# Substitutions at the interface between a nanobody and a GNAT family acetyltransferase

The surface covered by the binder lay on a GNAT family acetyltransferase from Bacillota. It comprised a patch of tyrosine and cysteine side chains, a loop carrying a valine between two glutamates, and helical segments, with several basic residues nearby. The binder was a nanobody of 117 residues. All structures and binding outcomes described here were computed predictions, and none was measured.

Target sequence: MEDIMIRRFKVEDAKEGSALIKRTLYEVNSKDYEDRFLEDSSIQLSENDLIERAEKNNYYICEENEKIVGIGGIGSYCGKEDEAYIMSVFVLPEYIGKGIGRNIVETLEKDEYALRGNRIEVASSITAVGFYKEMGYRFKNNDSRLNEVEQNYRMEKFLK

Starting binder sequence: EVQLVESGGGLVQTGGSLRLSCTASGSLDDFRSMGWYRQVPGTQYELVAGISRDYITYYEDSVKGRFTISRDNAKNTLYLQMNSLKPEDTGMYYCAGEDPDGEYKSWGQGTQVTVSS

In silico complex, binder last:
Amino acid sequence: MEDIMIRRFKVEDAKEGSALIKRTLYEVNSKDYEDRFLEDSSIQLSENDLIERAEKNNYYICEENEKIVGIGGIGSYCGKEDEAYIMSVFVLPEYIGKGIGRNIVETLEKDEYALRGNRIEVASSITAVGFYKEMGYRFKNNDSRLNEVEQNYRMEKFLK
Amino acid sequence: EVQLVESGGGLVQTGGSLRLSCTASGSLDDFRSMGWYRQVPGTQYELVAGISRDYITYYEDSVKGRFTISRDNAKNTLYLQMNSLKPEDTGMYYCAGEDPDGEYKSWGQGTQVTVSS
Repeated sequence: MEDIMIRRFKVEDAKEGSALIKRTLYEVNSKDYEDRFLEDSSIQLSENDLIERAEKNNYYICEENEKIVGIGGIGSYCGKEDEAYIMSVFVLPEYIGKGIGRNIVETLEKDEYALRGNRIEVASSITAVGFYKEMGYRFKNNDSRLNEVEQNYRMEKFLK
Repeated sequence: EVQLVESGGGLVQTGGSLRLSCTASGSLDDFRSMGWYRQVPGTQYELVAGISRDYITYYEDSVKGRFTISRDNAKNTLYLQMNSLKPEDTGMYYCAGEDPDGEYKSWGQGTQVTVSS
């Protein structure tokens, strides 16, 4: 049985993490998004961008045999102390369907950012809506329209 | 209640460049997304470029490859770099930030961009 571990992101993970995100964008999200959107998104999730995000937020990685197979982050929602925001949840394409995404989100839901409030928001890709529904998230304000700027859906979960 | 102030507009010849700035009185991270909108008098506001808190960007087709949106959180400033300008880009440009609940936008007062032939 392979060793699977979720731990806090370190600066040394940034290169492999960025490569994982790029790969998943092009191999998984490409069925719901045009190439120009994917290219723009991958440019904005570079190695340095991950380092900067992890300095301001709590990022986690999932490892299997020292290989990064998943990533996810959590922070405050728009500066609000009692609301959390899940960001950058990606799983390598060949590892999808093995419960890694669930384990990552469950870890994020136990993070200090999630526990100090009662609401978690996520901006779900078109691709990931079904996954977040299974995790107990619902469309914010029952609004299932695609967000004009982000090309995604706003979903939320209340912890209490 | 966050104030947004645009600057950098002006008159420029076709093919020229301008860089618009939008400085916020508070943190840009207080918005769930921000964007640049433009309006020719008598028309609807048109989203030109947008950027989310996750730095995911959107561009209207007519400006792709010519315009670049970016943000500098340390200076609480949103930018729009506008290259290869065309007369069709003429209009009043507004910076806007979407509130966390998605119910309204905070708008600046606008900056005029005029592109001459």

Residues were numbered sequentially along each chain, without an antibody numbering scheme. Each trial applied substitutions to the running best, which was initially the starting binder.

## CDR2 and the surface facing it

Trial 1 introduced F31Y/S52T/Y55F/Y59D, and the variant was expected to bind less tightly than the running best. In the starting binder, S52 had rested against target E150 and Y55 against target Q44 and R53, while F31 and Y59 had made only marginal contact. The variant could not be placed reliably on the target, so the loss could not be traced to a particular contact.

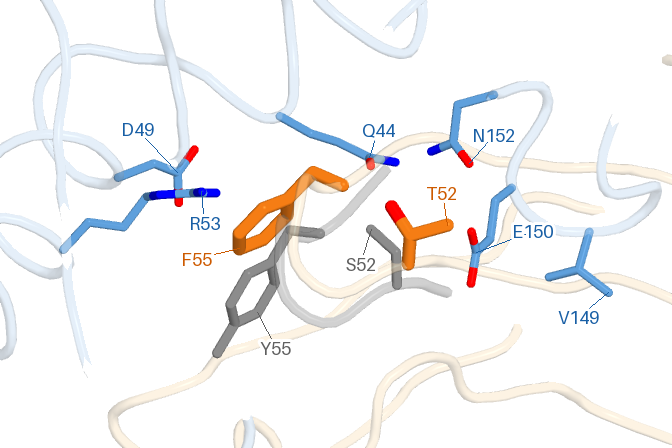
Binder Y55F and S52T near target Q44, R53, V149 and E150, with old side chains in gray, new ones in orange and target residues in blue. These views use one predicted model apiece and draw its polar contacts as dashes; only those that persist from model to model count as bonds in the text.

Trial 2 made Y55Q alone, and in simulations of the complex the variant was predicted to bind less favorably than the running best. Glutamine retained hydrogen-bonding capacity but lacked the ring that had lain against target Q44 and R53. That packing may have helped to seat the starting binder, although no dependable pose was obtained to support this reading.

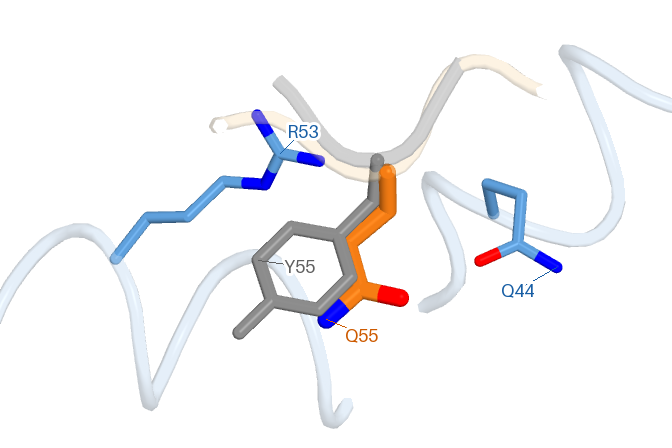
Binder Y55Q, superimposed on the earlier design's pose, with target Q44 and R53.

Trial 3 made R53M in the binder, and the variant gained greatly in predicted affinity. The arginine had packed against target C78, whereas methionine engaged target Y77, C78 and Y85. An uncharged, hydrophobic side chain probably suited this aromatic and sulfur-containing patch better than a guanidinium group, which is costly to remove from water. Binder R32 also gained packing against target C78 and Y85, and Y37 in the binder framework formed a hydrogen bond to target E148, although binder Y55 drew away from target Q44. R53M was carried forward.

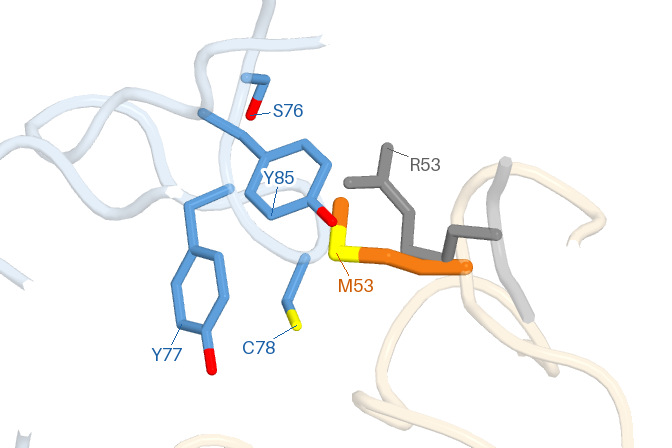
Binder R53M with target S76, Y77, C78 and Y85.

## CDR1 and CDR2 at the tyrosine and cysteine patch

Trial 4 introduced D30G/R32V/S33N/D54G, and the variant was expected to bind far less tightly than the running best. Binder R32 had formed salt bridges with target E121 and E150 and reached target Y85. Valine kept only the packing against target Y77, C78 and R154. Binder G54 preserved a backbone hydrogen bond to target R53 but gave up contact with target Y85. These losses apparently outweighed a new hydrogen bond from binder N33 to target E150.

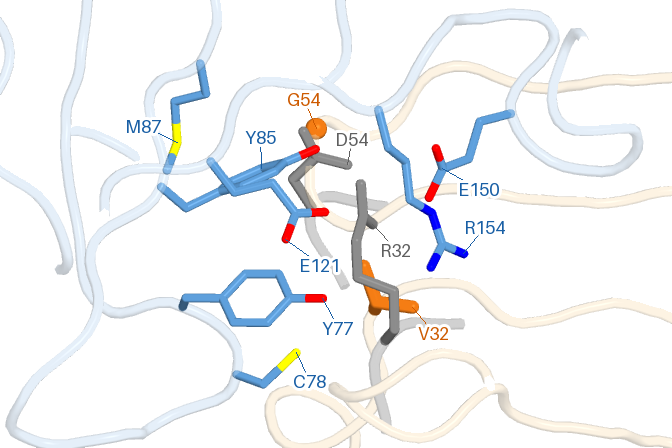
Binder R32V and D54G with target Y77, C78, Y85, E121, E150 and R154.

Trial 5 introduced D30Q/M53F, and the variant was computed to bind more favorably than the running best. Binder F53 met the same target residues as methionine had (Y77, C78 and Y85), while Q30 made no persistent contact. Binder R32 gained a hydrogen bond to target Y77, and binder D54 lost its bond to target Y85. A rigid ring plausibly fitted well against the tyrosines, but this trial did not separate the two substitutions. Both were carried forward.

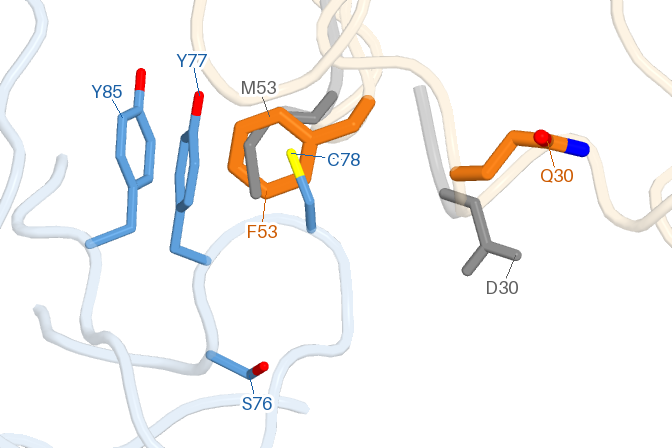
Binder M53F and D30Q with target S76, Y77, C78 and Y85.

## Binder residues around target V149 and E150

Trial 6 made S52F alone, and the variant suffered a large loss of predicted affinity. The serine had only grazed target V149 and E150. Phenylalanine packed against both, but the binder shifted on the target, and packing was lost between binder R32 and target Y77 and C78, and between binder S33 and target V149. The site appeared too confined to accept a ring without displacing neighboring contacts.

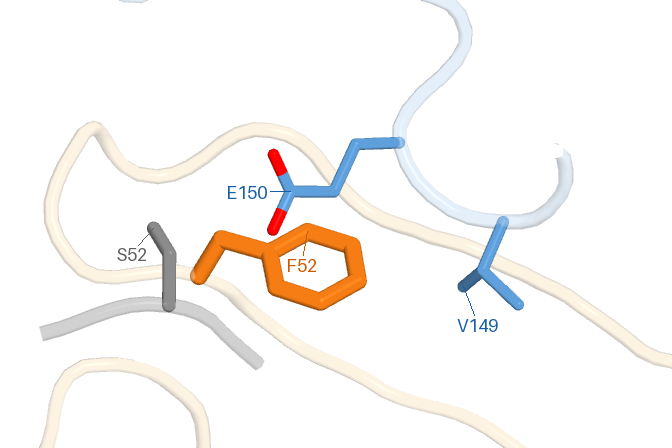
Binder S52F with target V149 and E150.

Trial 7 introduced F31L/I51V/S52Y/F53W, and the variant was expected to bind much less tightly than the running best. Binder Y52 formed a hydrogen bond to target E150, W53 still covered the tyrosine patch, and L31 and V51 had little or no contact. However, binder R32 and S33 lost the same packing as in trial 6. Bulk at position 52 was therefore a likely cause, and the tryptophan could not be judged independently.

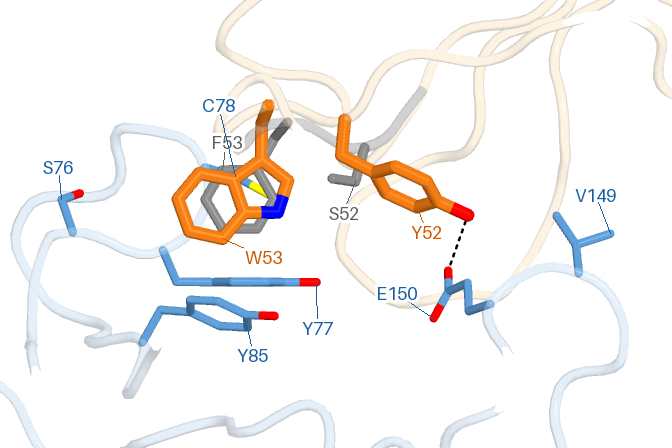
Binder F53W and S52Y with target Y77, C78, Y85, V149 and E150.

Trial 8 introduced S33A/F53L, and in simulations the variant was predicted to bind less favorably than the running best. Binder A33 only brushed target V149, against which serine had packed, and L53 reached target Y77 and Y85 but no longer C78. The salt bridge between D61 in the binder framework and target R36 also disappeared. Reduced coverage at either substituted site may have contributed, despite new packing of binder I56 against target F37 and E150.

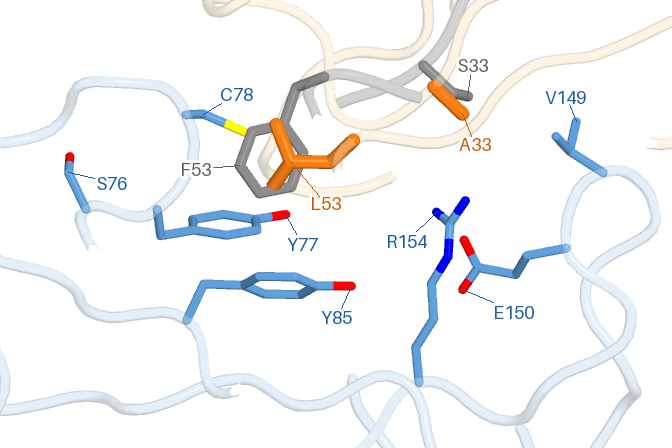
Binder F53L and S33A with target Y77, C78, Y85, V149 and R154.

Trial 9 introduced S33L/G50D/I56D/T57Q, and predicted affinity fell sharply. Binder D56 exchanged packing against target Q44 for a salt bridge with target R53, and Q57 kept the backbone hydrogen bond to target Q44. Binder D50, however, placed a negative charge near target E150, and the packing at position 33 moved from target V149 to E150. Binder R32 also lost its hold on target Y77 and E121. Both charge repulsion and crowding beside the acidic loop were plausible causes.

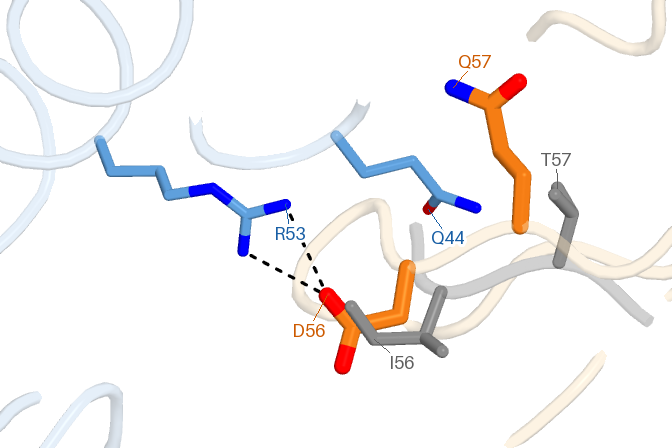
Binder I56D and T57Q with target Q44 and R53.

Trial 10 introduced D29E/F31Y/S52R/F53M, and the variant was expected to bind far less tightly than the running best. Binder E29 and Y31 remained peripheral, and M53 retained the partners of phenylalanine. Binder R52 lay against target E150 but brought its positive charge close to target R154. Binder R32 again separated from target Y77 and C78, consistent with crowding by a large residue at position 52.

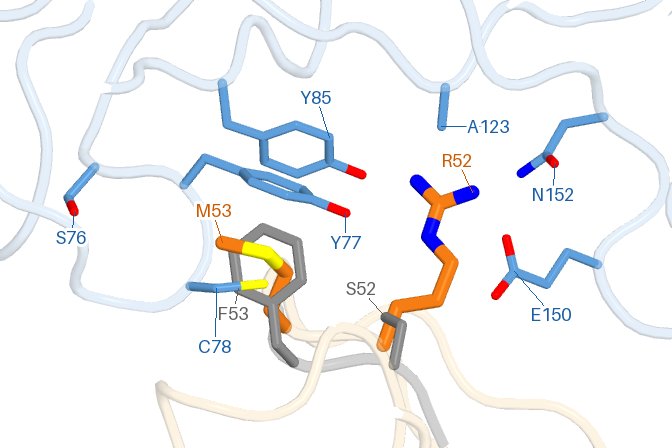
Binder F53M and S52R with target Y77, C78, Y85, E150 and N152.

## CDR3 and the adjoining CDR1 and CDR2 contacts

Trial 11 introduced R32L/D54I/D101L/G102K, and the variant was computed to bind less favorably than the running best. Binder L32 preserved packing against target Y77, C78 and R154 but none of the arginine's polar bonds. Binder I54 added packing against target Y85, M87 and E150. In CDR3, L101 traded a backbone hydrogen bond to target N141 for contact with target K80, K102 found no steady partner, and E98 lost its salt bridge with target R154. The added hydrophobic contact seemingly did not compensate for the polar losses.

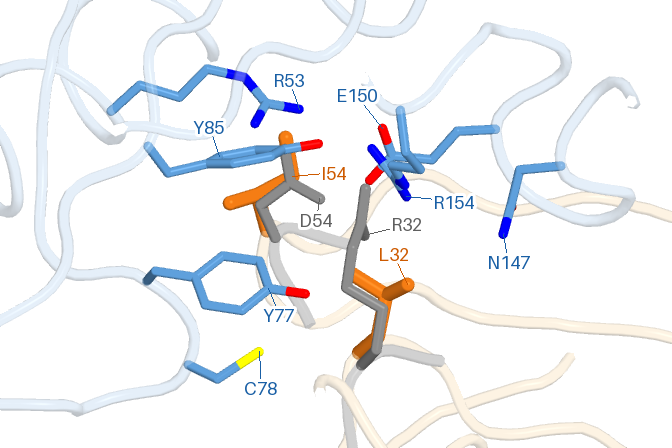
Binder R32L and D54I with target R53, Y77, C78, Y85, E150 and R154.

Trial 12 introduced S52A/P100A, and the variant approximately kept its predicted affinity. Binder A52, like serine, lay lightly against target V149 and E150. Binder A100 lost contact with target K80 but maintained backbone hydrogen bonds to target Y77 and K140 and packing against Y77 and C78. Neither the serine hydroxyl nor the proline ring appeared essential in this background. The running best was left unchanged.

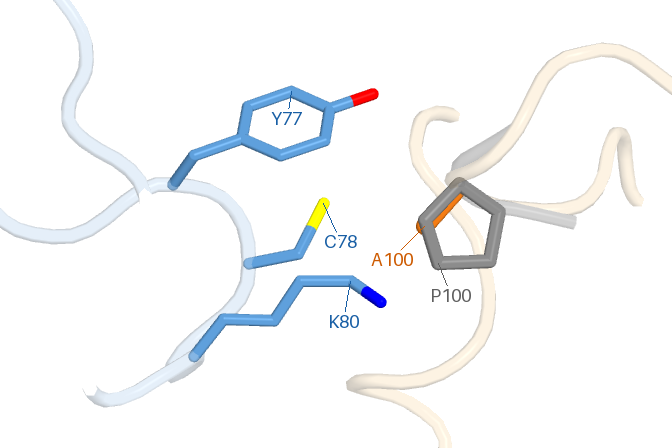
Binder P100A with target Y77, C78 and K80.

Trial 13 introduced R32L/Y55W/Y58F/E98D, and the variant was expected to bind much less tightly than the running best. Leucine at binder position 32 again removed the salt bridges to target E121 and E150, the hydrogen bond to Y77 and the packing against Y85. Binder D98, a methylene shorter than glutamate, no longer reached target R154. Contacts at binder positions 55 and 58 changed little, which pointed to positions 32 and 98, although the contacts did not explain why the loss exceeded that in trial 11.

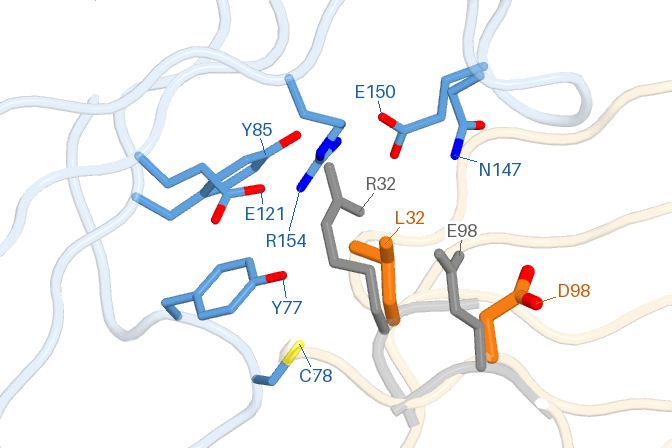
Binder R32L and E98D with target Y77, Y85, E121, E150 and R154.

Trial 14 introduced R32Y/D54T/Y58K/G102V, and in simulations the variant was predicted to bind more favorably than the running best. Binder Y32 gave up the arginine's salt bridges, but it kept the packing against target Y77, C78, Y85 and R154, extended it to N147, and hydrogen-bonded to Y85 and E150. It also removed a positive charge from beside target R154. Valine and leucine had done that too, so any advantage of tyrosine more likely came from its reach and hydroxyl group.

Binder T54 added packing against target Y85 and M87, and both it and binder S52 hydrogen-bonded to target E150. Binder K58 maintained contact with target V149 and Q151, while V102 made no lasting contact. No substitution could be credited individually, and all four were carried forward.

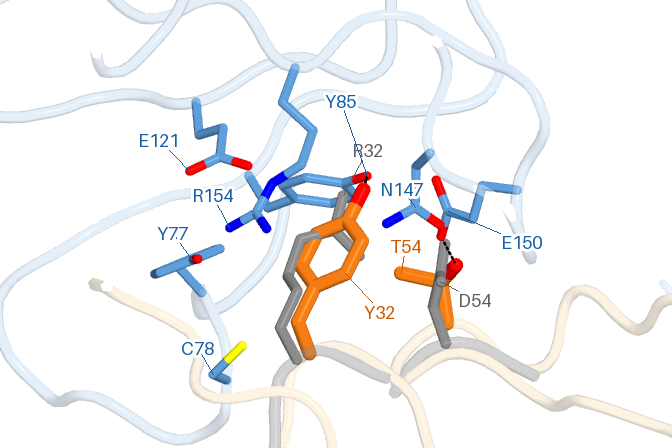
Binder R32Y and D54T with target Y77, C78, Y85, N147, E150 and R154.

## The region around target Y85 and E150

Trial 15 introduced S52R/D99M, and the variant lost much of its predicted affinity. Binder S52 had been hydrogen-bonded to target E150, whereas D99 had only skimmed target R154. The modelled placement of the variant was too uncertain for its contacts to be interpreted, but the outcome agreed with the earlier trials of large residues at position 52.

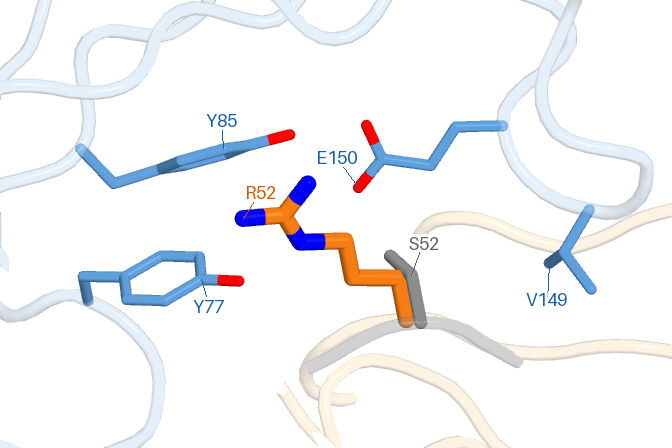
Binder S52R, superimposed on the earlier design's pose, with target Y77, Y85, V149 and E150.

Trial 16 made S33L alone, and the variant was expected to bind less tightly than the running best. Leucine still packed against target V149, but binder S52 and T54 lost their hydrogen bonds to target E150, and binder Y32 lost contact with target N147. The larger side chain probably disturbed the fit of this target loop, at a cost not recovered by a new hydrogen bond from binder K58 to the backbone of target E148.

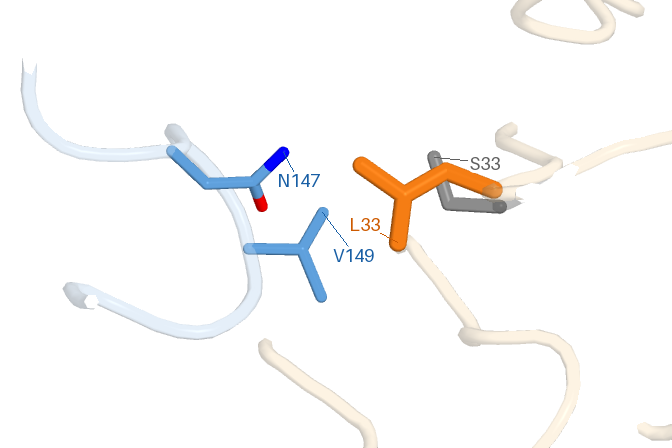
Binder S33L with target N147 and V149.

Trial 17 made T54Y, and the variant was computed to bind about as favorably as the running best. Tyrosine retained the backbone hydrogen bond to target R53 and the packing against Y85 and M87. It replaced the bond to target E150 with bonds to the backbone of target S76 and C78, while binder F53 lost packing against target Y77 and Y85. Gains and losses appeared to cancel, and threonine was retained.

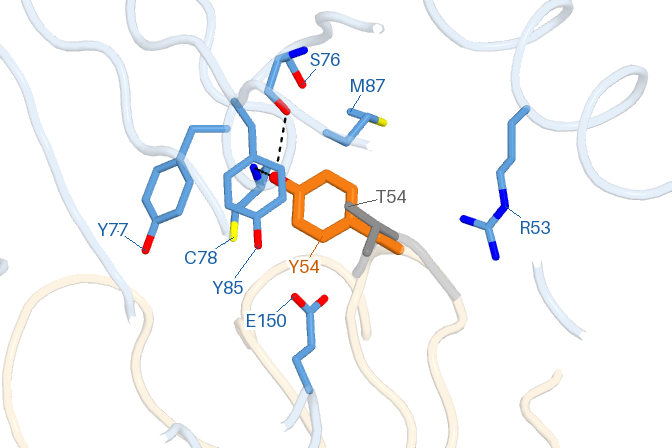
Binder T54Y with target R53, S76, C78, Y85, M87 and E150.

Trial 18 made T54V, and predicted affinity was essentially unchanged. Valine, similar in shape to threonine, preserved the backbone hydrogen bond to target R53 and the packing against Y85 and M87. The hydrogen bonds from binder positions 54 and 32 to target E150 were lost, which suggested that they had contributed little net stability to the modelled complex. The substitution was not adopted.

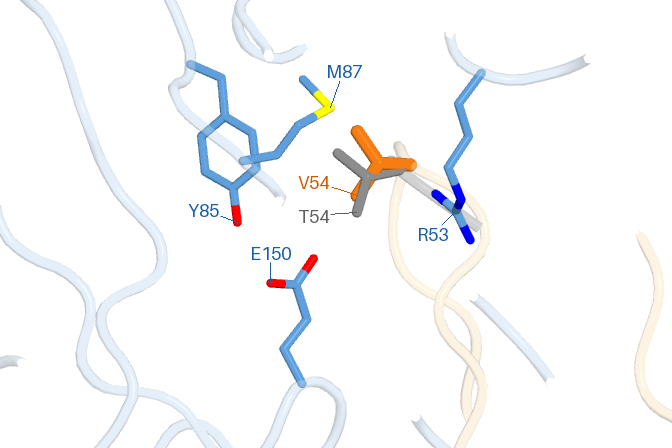
Binder T54V with target R53, Y85, M87 and E150.

## The interface as a whole

The best design overall came from trial 14. It differed from the starting binder by D30Q/R32Y/R53F/D54T/Y58K/G102V and was predicted to bind far more favorably, with a confidently modelled interface.

Final binder sequence: EVQLVESGGGLVQTGGSLRLSCTASGSLDQFYSMGWYRQVPGTQYELVAGISFTYITKYEDSVKGRFTISRDNAKNTLYLQMNSLKPEDTGMYYCAGEDPDVEYKSWGQGTQVTVSS

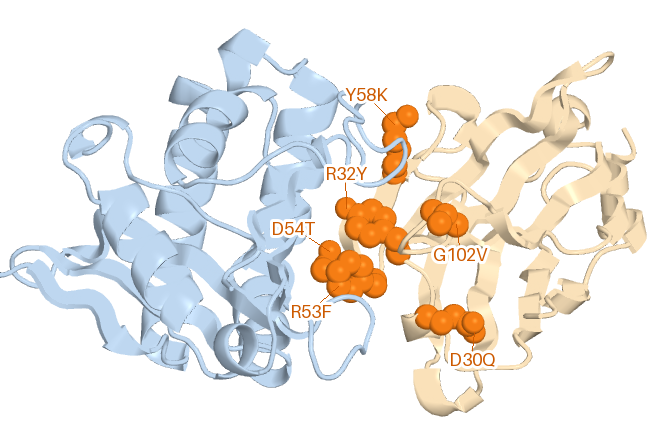
The final complex, with the target in pale blue, the binder in pale orange and side chains that differ from the start as orange spheres.

The predictions favored hydrophobic and aromatic coverage of target Y77, C78 and Y85. At binder position 53, methionine was far preferable to arginine, and phenylalanine featured in a further improvement. At position 32, the favored designs carried arginine or tyrosine, both able to reach target Y85 and form polar bonds, whereas valine and leucine occurred only in less favorable combinations. Position 54 accepted threonine, valine or tyrosine, each of which packed against target Y85 and M87.

Around this core, the best model paired binder E98 with target R154, and binder D61 and K64 with target R36 and D40, respectively, while the backbone at binder position 100 bonded to target Y77 and K140. These contacts appeared worth preserving, although none was tested in isolation.

Beside target V149 and E150, the predictions favored small side chains: serine at binder position 33, and serine or alanine at position 52. They argued against bulk at either site and, less conclusively, against an acidic residue at position 50 or a shorter one at position 98. Replacing binder Y55 with glutamine was also disfavored in the starting design. On this surface, the clearest thing to avoid was a larger side chain that gained a contact of its own while dislodging those of its neighbors.